# Nanobody design against phosphate propanoyltransferase

The target is phosphate propanoyltransferase from Candidatus Uhrbacteria, possibly a single domain of it.

Target sequence: MRRKKILIPIEIIPAHLHLSQKMWVTLFGKKTEPQILRRLDQRGQAVYRQTVTVKGPKGELKNVRVLGGARRQTQIELSEAEALALGIKPIWRLSGKLSCSAGCKLIGPAGKAVVKNGVIIPFPHLHLNHKEAEVFGLCQGQKIEVGFLEDKESKIQVMVRVHPSFRAALHLMPDLAAKLWLSSSEKVILENQI

Starting nanobody (the binder), numbered sequentially along the chain: QVQLVESGGRLVQTGGSLRLSCAASGDTDDVFVMGWFRQAPGKEREFVAAILDSVSKPYYADSVAGRFTISRDNAKNTVALQMNSLKPEDTAIYYCAAESSLWSRGAVSYWGQGTQVTVSS

Here is the predicted structure of the unmutated complex.
Amino acid sequence: MRRKKILIPIEIIPAHLHLSQKMWVTLFGKKTEPQILRRLDQRGQAVYRQTVTVKGPKGELKNVRVLGGARRQTQIELSEAEALALGIKPIWRLSGKLSCSAGCKLIGPAGKAVVKNGVIIPFPHLHLNHKEAEVFGLCQGQKIEVGFLEDKESKIQVMVRVHPSFRAALHLMPDLAAKLWLSSSEKVILENQI
Amino acid sequence: QVQLVESGGRLVQTGGSLRLSCAASGDTDDVFVMGWFRQAPGKEREFVAAILDSVSKPYYADSVAGRFTISRDNAKNTVALQMNSLKPEDTAIYYCAAESSLWSRGAVSYWGQGTQVTVSS
């Protein structure tokens, strides 16, 4: 099988929250409806105009966006740099994997709350749909190294996530993206499976 | 759209200091990083320093660490680069840069027009 370089776009996902319905009511009030700022895809995910302050022992991060689609458990996704600056223990997890994760305080316009577990730092991950995964020879949960077009010496380990609603993209938090900011047009390089 | 305007580049002597400034305007809500790159004649553009917007965390190239300090005035959307202990090899056009997150649509970079810094022997 011939090797091919495949260029994958990088998507930079700022700090954000997914809220339980109970937490939404606590932070924004019972009568406040979410207002969509931007839709992320056809699958009903959206960035809301509403924002929350995330507070830790050493500081706070204001204007953190809420993403749509209520969850059973409130989840806060921060970069490592943001967690450290707030004094929150950095715990790397996949979305939805919140056991033994860190806590924080959340402040909204209608109230505030303590979250005992819910702060995570997401692993860098490669989103693929099933067709792309088959073409690239990759599986759900696989860990791979990826390189960059402009910096051939740098490589990062990423986790493959496969879902029908995804399109090929490497998702990074802003702190790693800032560290790798050697070129504004950087792409991920994948080699085909042999 | 984001517009970046640099100022402060000039001729200085070796060992001297210089402060560059960059003002950002336009749609800056999703800018997550601002910073400085430089390009000497006949060389590729290289990273100098960056500051992560959310927590003002700085990052520096090894060649300037300890001599340069990046800082941000969030109220004015300005970024400054304090350059101390300047060397002739710091001579370059210095570009302010910013990157905005477009979330699931990727990211976009913006560049200033550059300001010349010349360090004489």

All structures and binding changes here are computed predictions, not laboratory measurements.

## Tyr59Asn

Changing the binder's Tyr59 to asparagine gives a much lower predicted affinity than the starting design. This CDR2 tyrosine only grazes the target's Asp175, Ala178 and Lys179, yet without it the binder cannot be placed reliably. Such light contacts do not explain so large a loss.

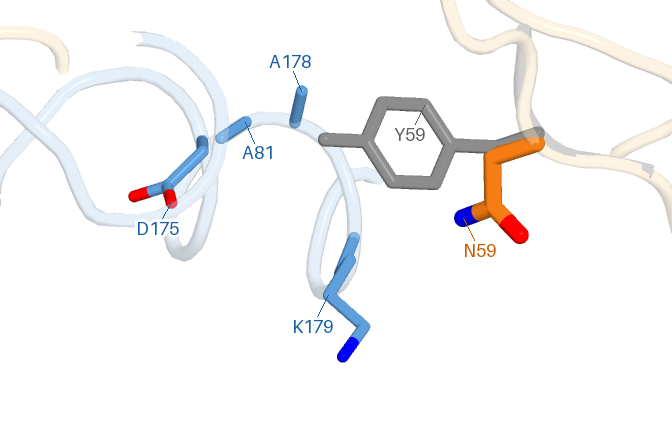
Tyr59Asn overlaid on the earlier pose near the target's Asp175, Ala178 and Lys179, with the old side chain gray, the new one orange and target residues blue. Dashes in these pictures mark polar contacts in a single prediction; some don't hold up in repeat predictions, and the text doesn't count them.

## Ser54Asp, Tyr59Phe and Ser101Ile

With Ser54Asp and Tyr59Phe in CDR2 and Ser101Ile in CDR3, predicted affinity is far lower, and no dependable complex emerges. The binder's Ser54 normally hydrogen-bonds to the target's Glu82, which an aspartate might repel. Its Ser101 hydrogen-bonds to the backbone of the target's Ile12, as an isoleucine side chain cannot. Position 59 also loses its hydroxyl, so the blame cannot be assigned to one change.

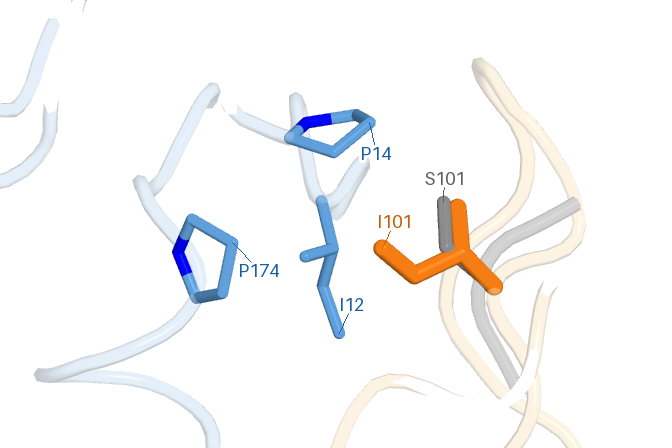
Ser101Ile beside the target's Ile12, Pro14 and Pro174.

## Tyr59His

The Tyr59His mutant also has a much lower predicted affinity, and its position on the target is uncertain. Histidine keeps an aromatic ring but is shorter and more polar than tyrosine. A ring alone is apparently not enough beside the target's Asp175, Ala178 and Lys179. The starting design remains the best so far.

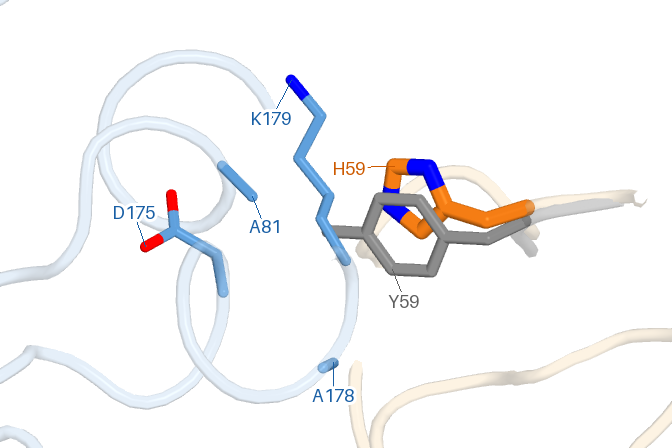
Tyr59His superimposed on the earlier pose, with the target's Asp175, Ala178 and Lys179.

## Val33Ala, Glu99Gln and Ser109Glu

Combining Val33Ala in CDR1 with Glu99Gln and Ser109Glu in CDR3 makes predicted affinity higher. All three positions lie by the target's loop residue Trp181. The smaller Ala33 keeps valine's contact with the target's Ala178 but gives up the one with Trp181.

The binder's Glu99 was hydrogen-bonded to Trp181. Gln99 still rests against that residue but bonds instead to the backbone of the target's Leu182, perhaps because an amide can donate a hydrogen bond where a carboxylate cannot. Glu109, longer than the serine that only brushed Trp181, takes up a hydrogen bond to it and lies against the target's Ser183.

Elsewhere, the binder's Tyr59 gains a hydrogen bond to the backbone of the target's Asp175, and the binder's Ala107 gains a backbone-to-backbone bond with the target's Ser184. These added bonds may explain the gain, though no single change can be credited. All three are carried forward in the best design so far.

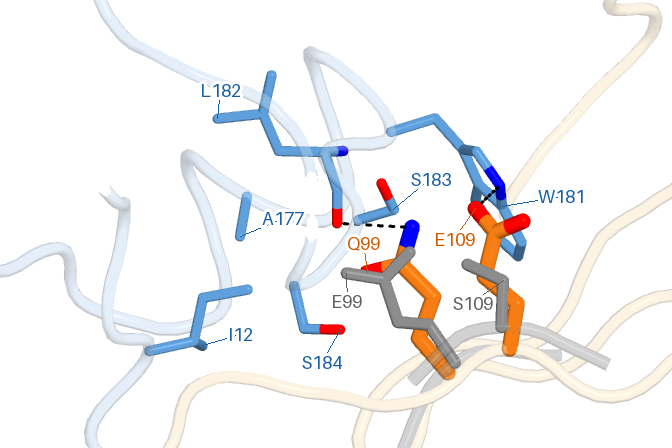
Glu99Gln and Ser109Glu with the target's Trp181, Leu182, Ser183 and Ser184.

## Asp30Gly, Leu52Gln and Ser101Thr

Predicted affinity for the Asp30Gly, Leu52Gln and Ser101Thr mutant is far lower than for the best design so far, and no reliable pose is found. Glycine removes the salt bridges from CDR1 to the target's Arg38 and Arg65. Glutamine puts a polar group where the CDR2 leucine lay against the target's Pro174 and Asp175. Threonine keeps the hydroxyl that bonds to the target's Ile12 backbone, but adds a methyl group near the target's Pro14. Any of these could contribute.

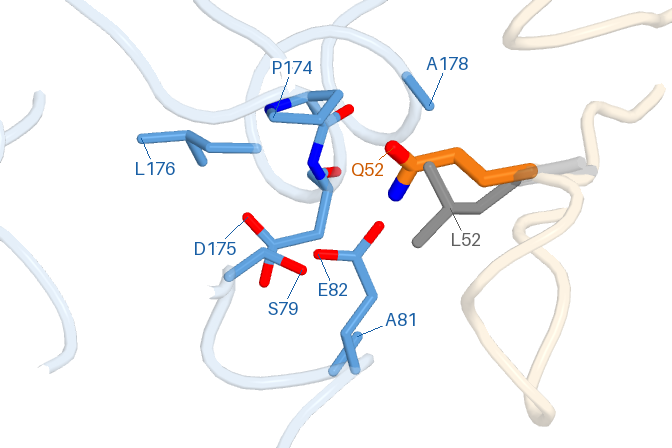
Leu52Gln laid over the earlier pose, near the target's Glu82, Pro174 and Asp175.

## Ser54His

Ser54His on its own leaves predicted affinity much lower, with no trustworthy placement of the binder. The serine both touches and hydrogen-bonds to Glu82 on a target helix. Histidine can donate a hydrogen bond too, but its ring may be too bulky for such a close approach.

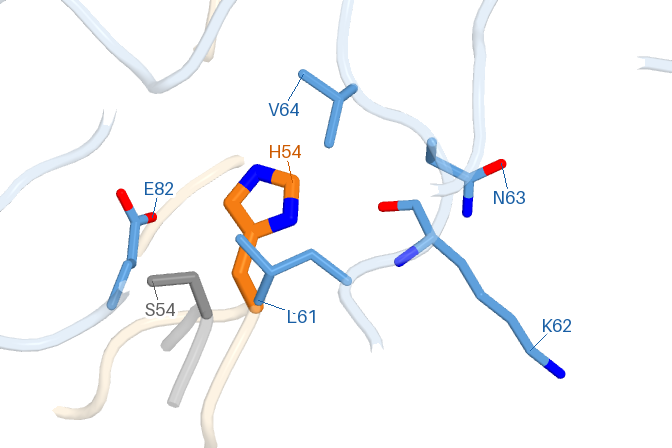
Ser54His with the target's Leu61, Lys62 and Glu82.

## Gly35Ile

Replacing the binder's Gly35 with isoleucine results in a far lower predicted affinity and an uncertain pose. This glycine at the end of CDR1 hardly contacts the target's Trp181. Its value may be the room it leaves, since a branched side chain could crowd either the tryptophan or the binder residues around it.

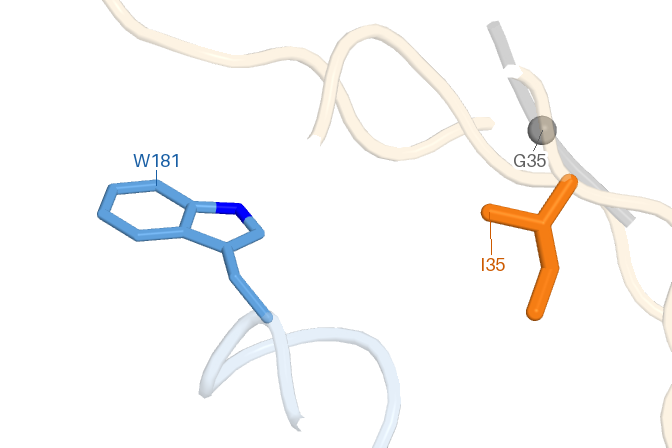
Gly35Ile next to the target's Trp181.

## Ser54Asn

Predicted affinity is much lower with Ser54Asn, and the complex cannot be modelled with confidence. Asparagine is neutral, polar and only modestly larger than serine. Together with the histidine result, this suggests that the bond to the target's Glu82 depends on serine's small size and the placement of its hydroxyl.

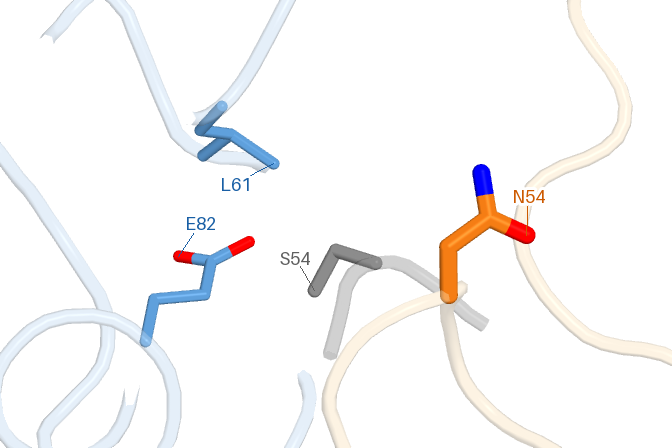
Ser54Asn beside the target's Leu61 and Glu82.

## Tyr59Met

Tyr59Met brings a much lower predicted affinity and no dependable pose. In the best design so far, the binder's Tyr59 lies against the target's Ala178 and Lys179 and hydrogen-bonds to the Asp175 backbone. Methionine offers nonpolar surface, but neither the rigid ring nor a group that can donate that bond.

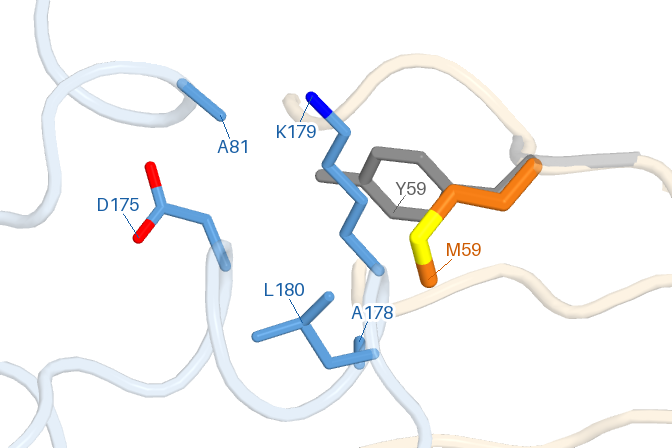
Tyr59Met overlaid on the earlier pose, with the target's Asp175, Ala178 and Lys179.

## Tyr59Phe

The Tyr59Phe mutant, which lacks only a hydroxyl, has a far lower predicted affinity. Its ring still rests on the target's Ala178 and Lys179, but the hydrogen bond to the Asp175 backbone is gone. The binder's Ala33 also loses its contact with Ala178. The hydroxyl therefore seems important, perhaps for holding the binder in position along this helix.

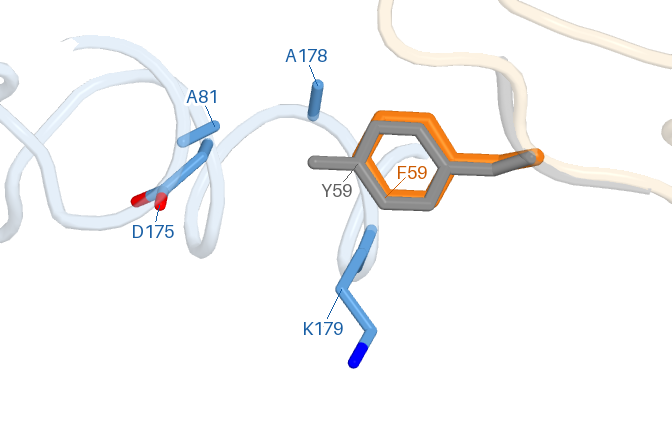
Tyr59Phe against the target's Asp175, Ala178 and Lys179.

## Gly35Lys, Ala50Ser and Val55Leu

Together, Gly35Lys in CDR1 and Ala50Ser and Val55Leu in CDR2 make predicted affinity much lower. Leu55 keeps valine's contacts with the target's Ala81, Glu82 and Ala85. Lys35 only skims the target's Leu182, and Ser50 trades alanine's packing on the target's Trp181 for a faint touch of Ala178.

The binder's framework residue Phe47 now meets Trp181, but its Phe37 no longer does, and its Phe32 and Ala33 lose the target's Ala177 and Ala178, respectively. Added bulk and polarity may disturb the nonpolar seat of the tryptophan, though the changes are not tested separately.

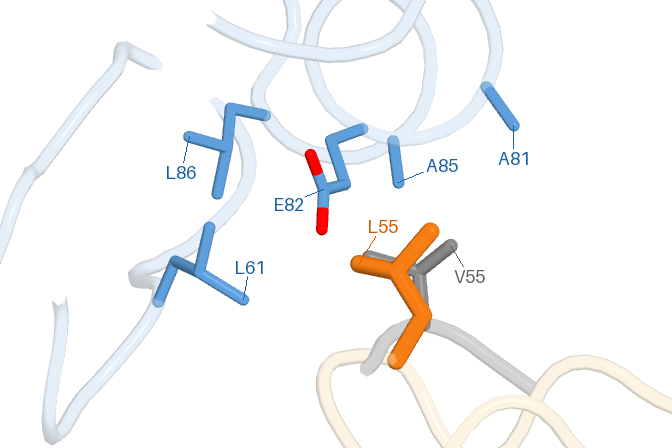
Val55Leu with the target's Ala81, Glu82 and Ala85.

## Leu52Val, Ser54Gln and Ser104Arg

A far lower predicted affinity follows from Leu52Val, Ser54Gln and Ser104Arg, with no reliable complex. Valine shortens the side chain that reached the target's Pro174 and Asp175. Arginine adds bulk and charge in CDR3, where serine only grazed the target's Glu11 and Asp41. Glutamine enlarges position 54 beside the target's Glu82, which fits the earlier losses there without proving it the cause.

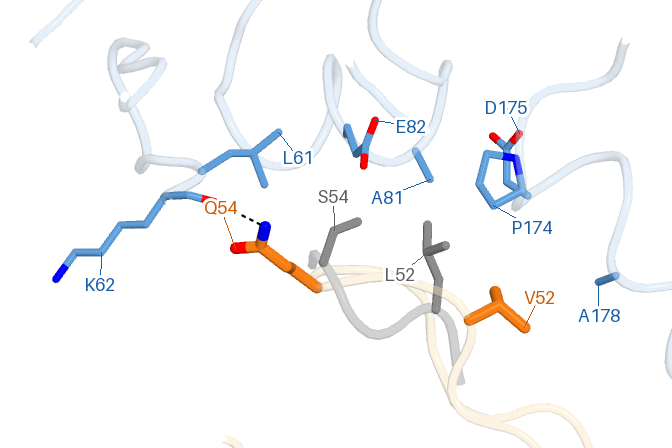
Ser54Gln and Leu52Val near the target's Glu82, Pro174 and Asp175.

## Gly35Phe, Ser54Trp and Trp103Ile

The Gly35Phe, Ser54Trp and Trp103Ile mutant is predicted to have much lower affinity, and its pose is uncertain. Large rings replace small residues facing the target's Trp181 and Glu82. In CDR3, the binder also loses a tryptophan that spreads across the target's Ile13, Pro14, His16, Arg38, Leu40, Val47, Arg65 and Leu67. Isoleucine is unlikely to cover that surface, but its effect cannot be separated from the others.

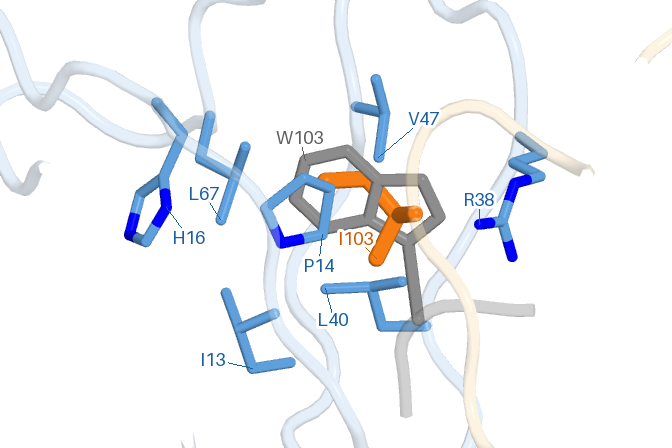
Trp103Ile among the target's Ile13, Pro14, His16, Arg38, Leu40, Val47 and Leu67.

## Tyr59Arg, Ser104Thr and Glu109Asp

With Tyr59Arg, Ser104Thr and Glu109Asp, predicted affinity is far lower and the binder has no well-defined placement. Arginine replaces the tyrosine bonded to the target's Asp175 backbone and brings a positive charge near the target's Lys179. Aspartate may be too short to reach the target's Trp181 and Ser183 as glutamate did, while threonine alters a position with little contact. The shares are unknown, although losing Tyr59 has been costly on its own.

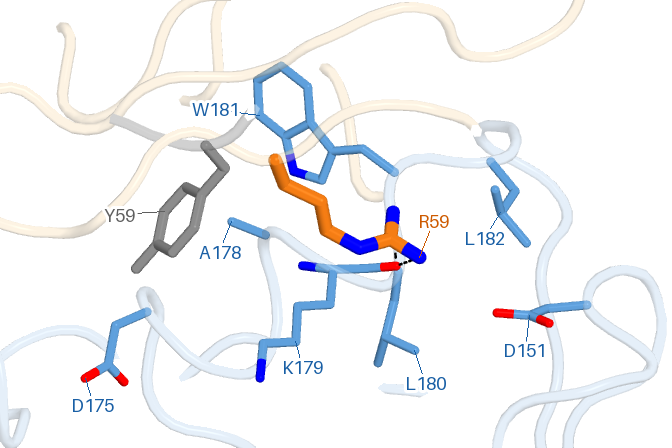
Tyr59Arg with the target's Asp175, Ala178, Lys179 and Trp181.

## Tyr59Gln

Changing Tyr59 to glutamine gives a much lower predicted affinity, again without a trustworthy pose. The amide could in principle bond to the target's Asp175 backbone, but there is no flat ring to lie on its Ala178 and Lys179. The position appears to need tyrosine's ring, reach and hydroxyl together.

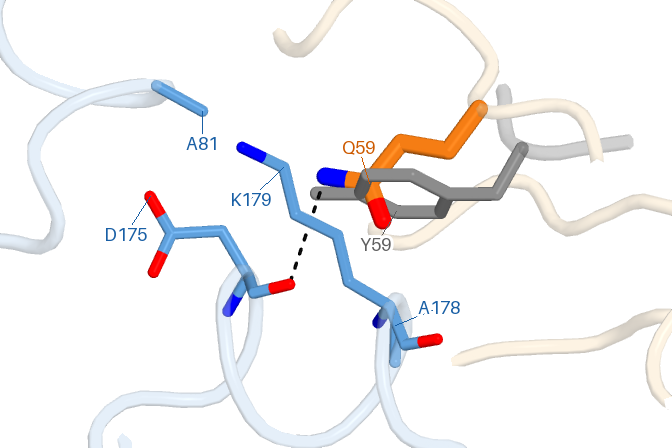
Tyr59Gln beside the target's Asp175, Ala178 and Lys179.

## Ala33Leu, Tyr59Met and Gln99Val

Predicted affinity is far lower for Ala33Leu, Tyr59Met and Gln99Val combined. Leu33 leaves the target's Ala178 and only brushes its Ile12 and Pro174. Met59 lies against the target's Asp175 and Ala178 without a hydrogen bond. Val99 loses both the packing on the target's Trp181 and the bond to its Leu182 backbone, keeping just a slight touch of Ile12.

The binder's Ala50, Ala107 and Glu109 also lose their contacts with the target's Trp181, Ser184 and Ser183, respectively, which suggests a looser hold on the whole loop. Tyr59Met already gives a large loss alone, so the cost of the other changes is unclear.

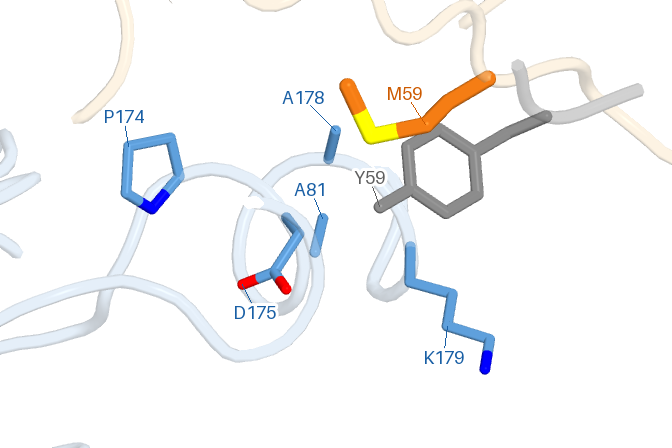
Tyr59Met near the target's Pro174, Asp175, Ala178 and Lys179.

## Leu102Asp

Leu102Asp in CDR3 gives a higher predicted affinity than the best design so far, and the change is kept. Leucine and aspartate both make only marginal contact with the target's Arg38, so the contacts do not explain the gain. A negative charge near the arginine may help, as may removing a little-used hydrophobic side chain, but Asp102 shows no salt bridge.

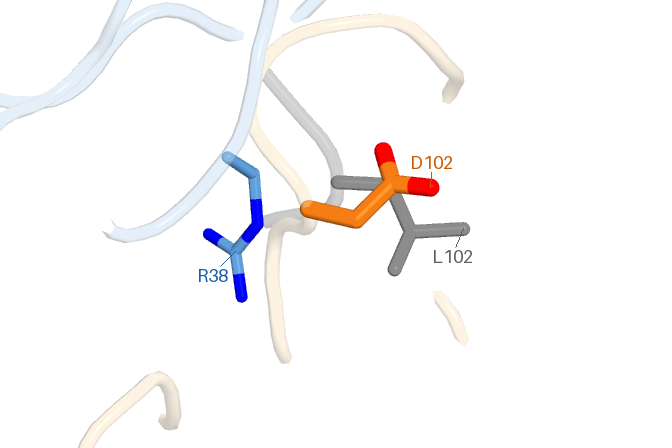
Leu102Asp next to the target's Arg38.

## Final design

The best design overall carries Val33Ala, Glu99Gln, Leu102Asp and Ser109Glu. Its predicted affinity is much higher than that of the starting design, and its interface is modelled with confidence.

Final sequence: QVQLVESGGRLVQTGGSLRLSCAASGDTDDVFAMGWFRQAPGKEREFVAAILDSVSKPYYADSVAGRFTISRDNAKNTVALQMNSLKPEDTAIYYCAAQSSDWSRGAVEYWGQGTQVTVSS

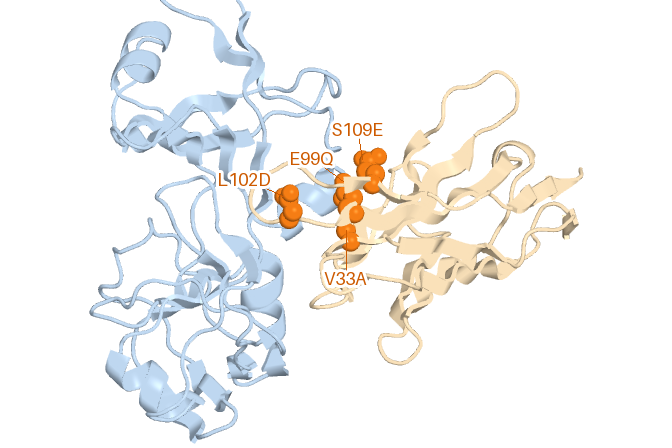
The whole final complex, with the target pale blue, the binder pale orange and side chains that differ from the start as orange spheres.

## What this target wants from a binder

The predictions favor tyrosine at binder position 59, with its ring on the target's Ala178 and Lys179 and its hydroxyl bonded to the Asp175 backbone. They also favor serine at 54, facing the target's Glu82. Every replacement tried at either position comes with much lower predicted affinity.

Around the target's Trp181, the preferred binder surface is largely nonpolar and leaves room, with Gly35, Ala50 and Ala97 alongside Phe37. Gln99 bonded to the target's Leu182 backbone, Glu109 against its Ser183 and Ala33 against its Ala178 are favored as a set. The bonds from the binder's Glu109 to Trp181 and Ala107 to Ser184 are absent from the final model, so they are less certain guides.

The binder's Trp103 covers the broad patch around the target's Ile13, Pro14 and Val47, while its Ser101 and Gly106 bond to the backbone of the target's Ile12 and Ile10. The binder's Phe32 and Leu52 supply nonpolar contact at the target's Pro174, and its Val55 at Ala85. None of these is changed alone, so their individual weight is unknown. Near the target's Arg38, the predictions favor acidic side chains, with Asp30 forming a salt bridge and Asp102 nearby.

The changes to avoid, by these predictions, are replacing Tyr59, even with phenylalanine, and enlarging Gly35 or Ser54.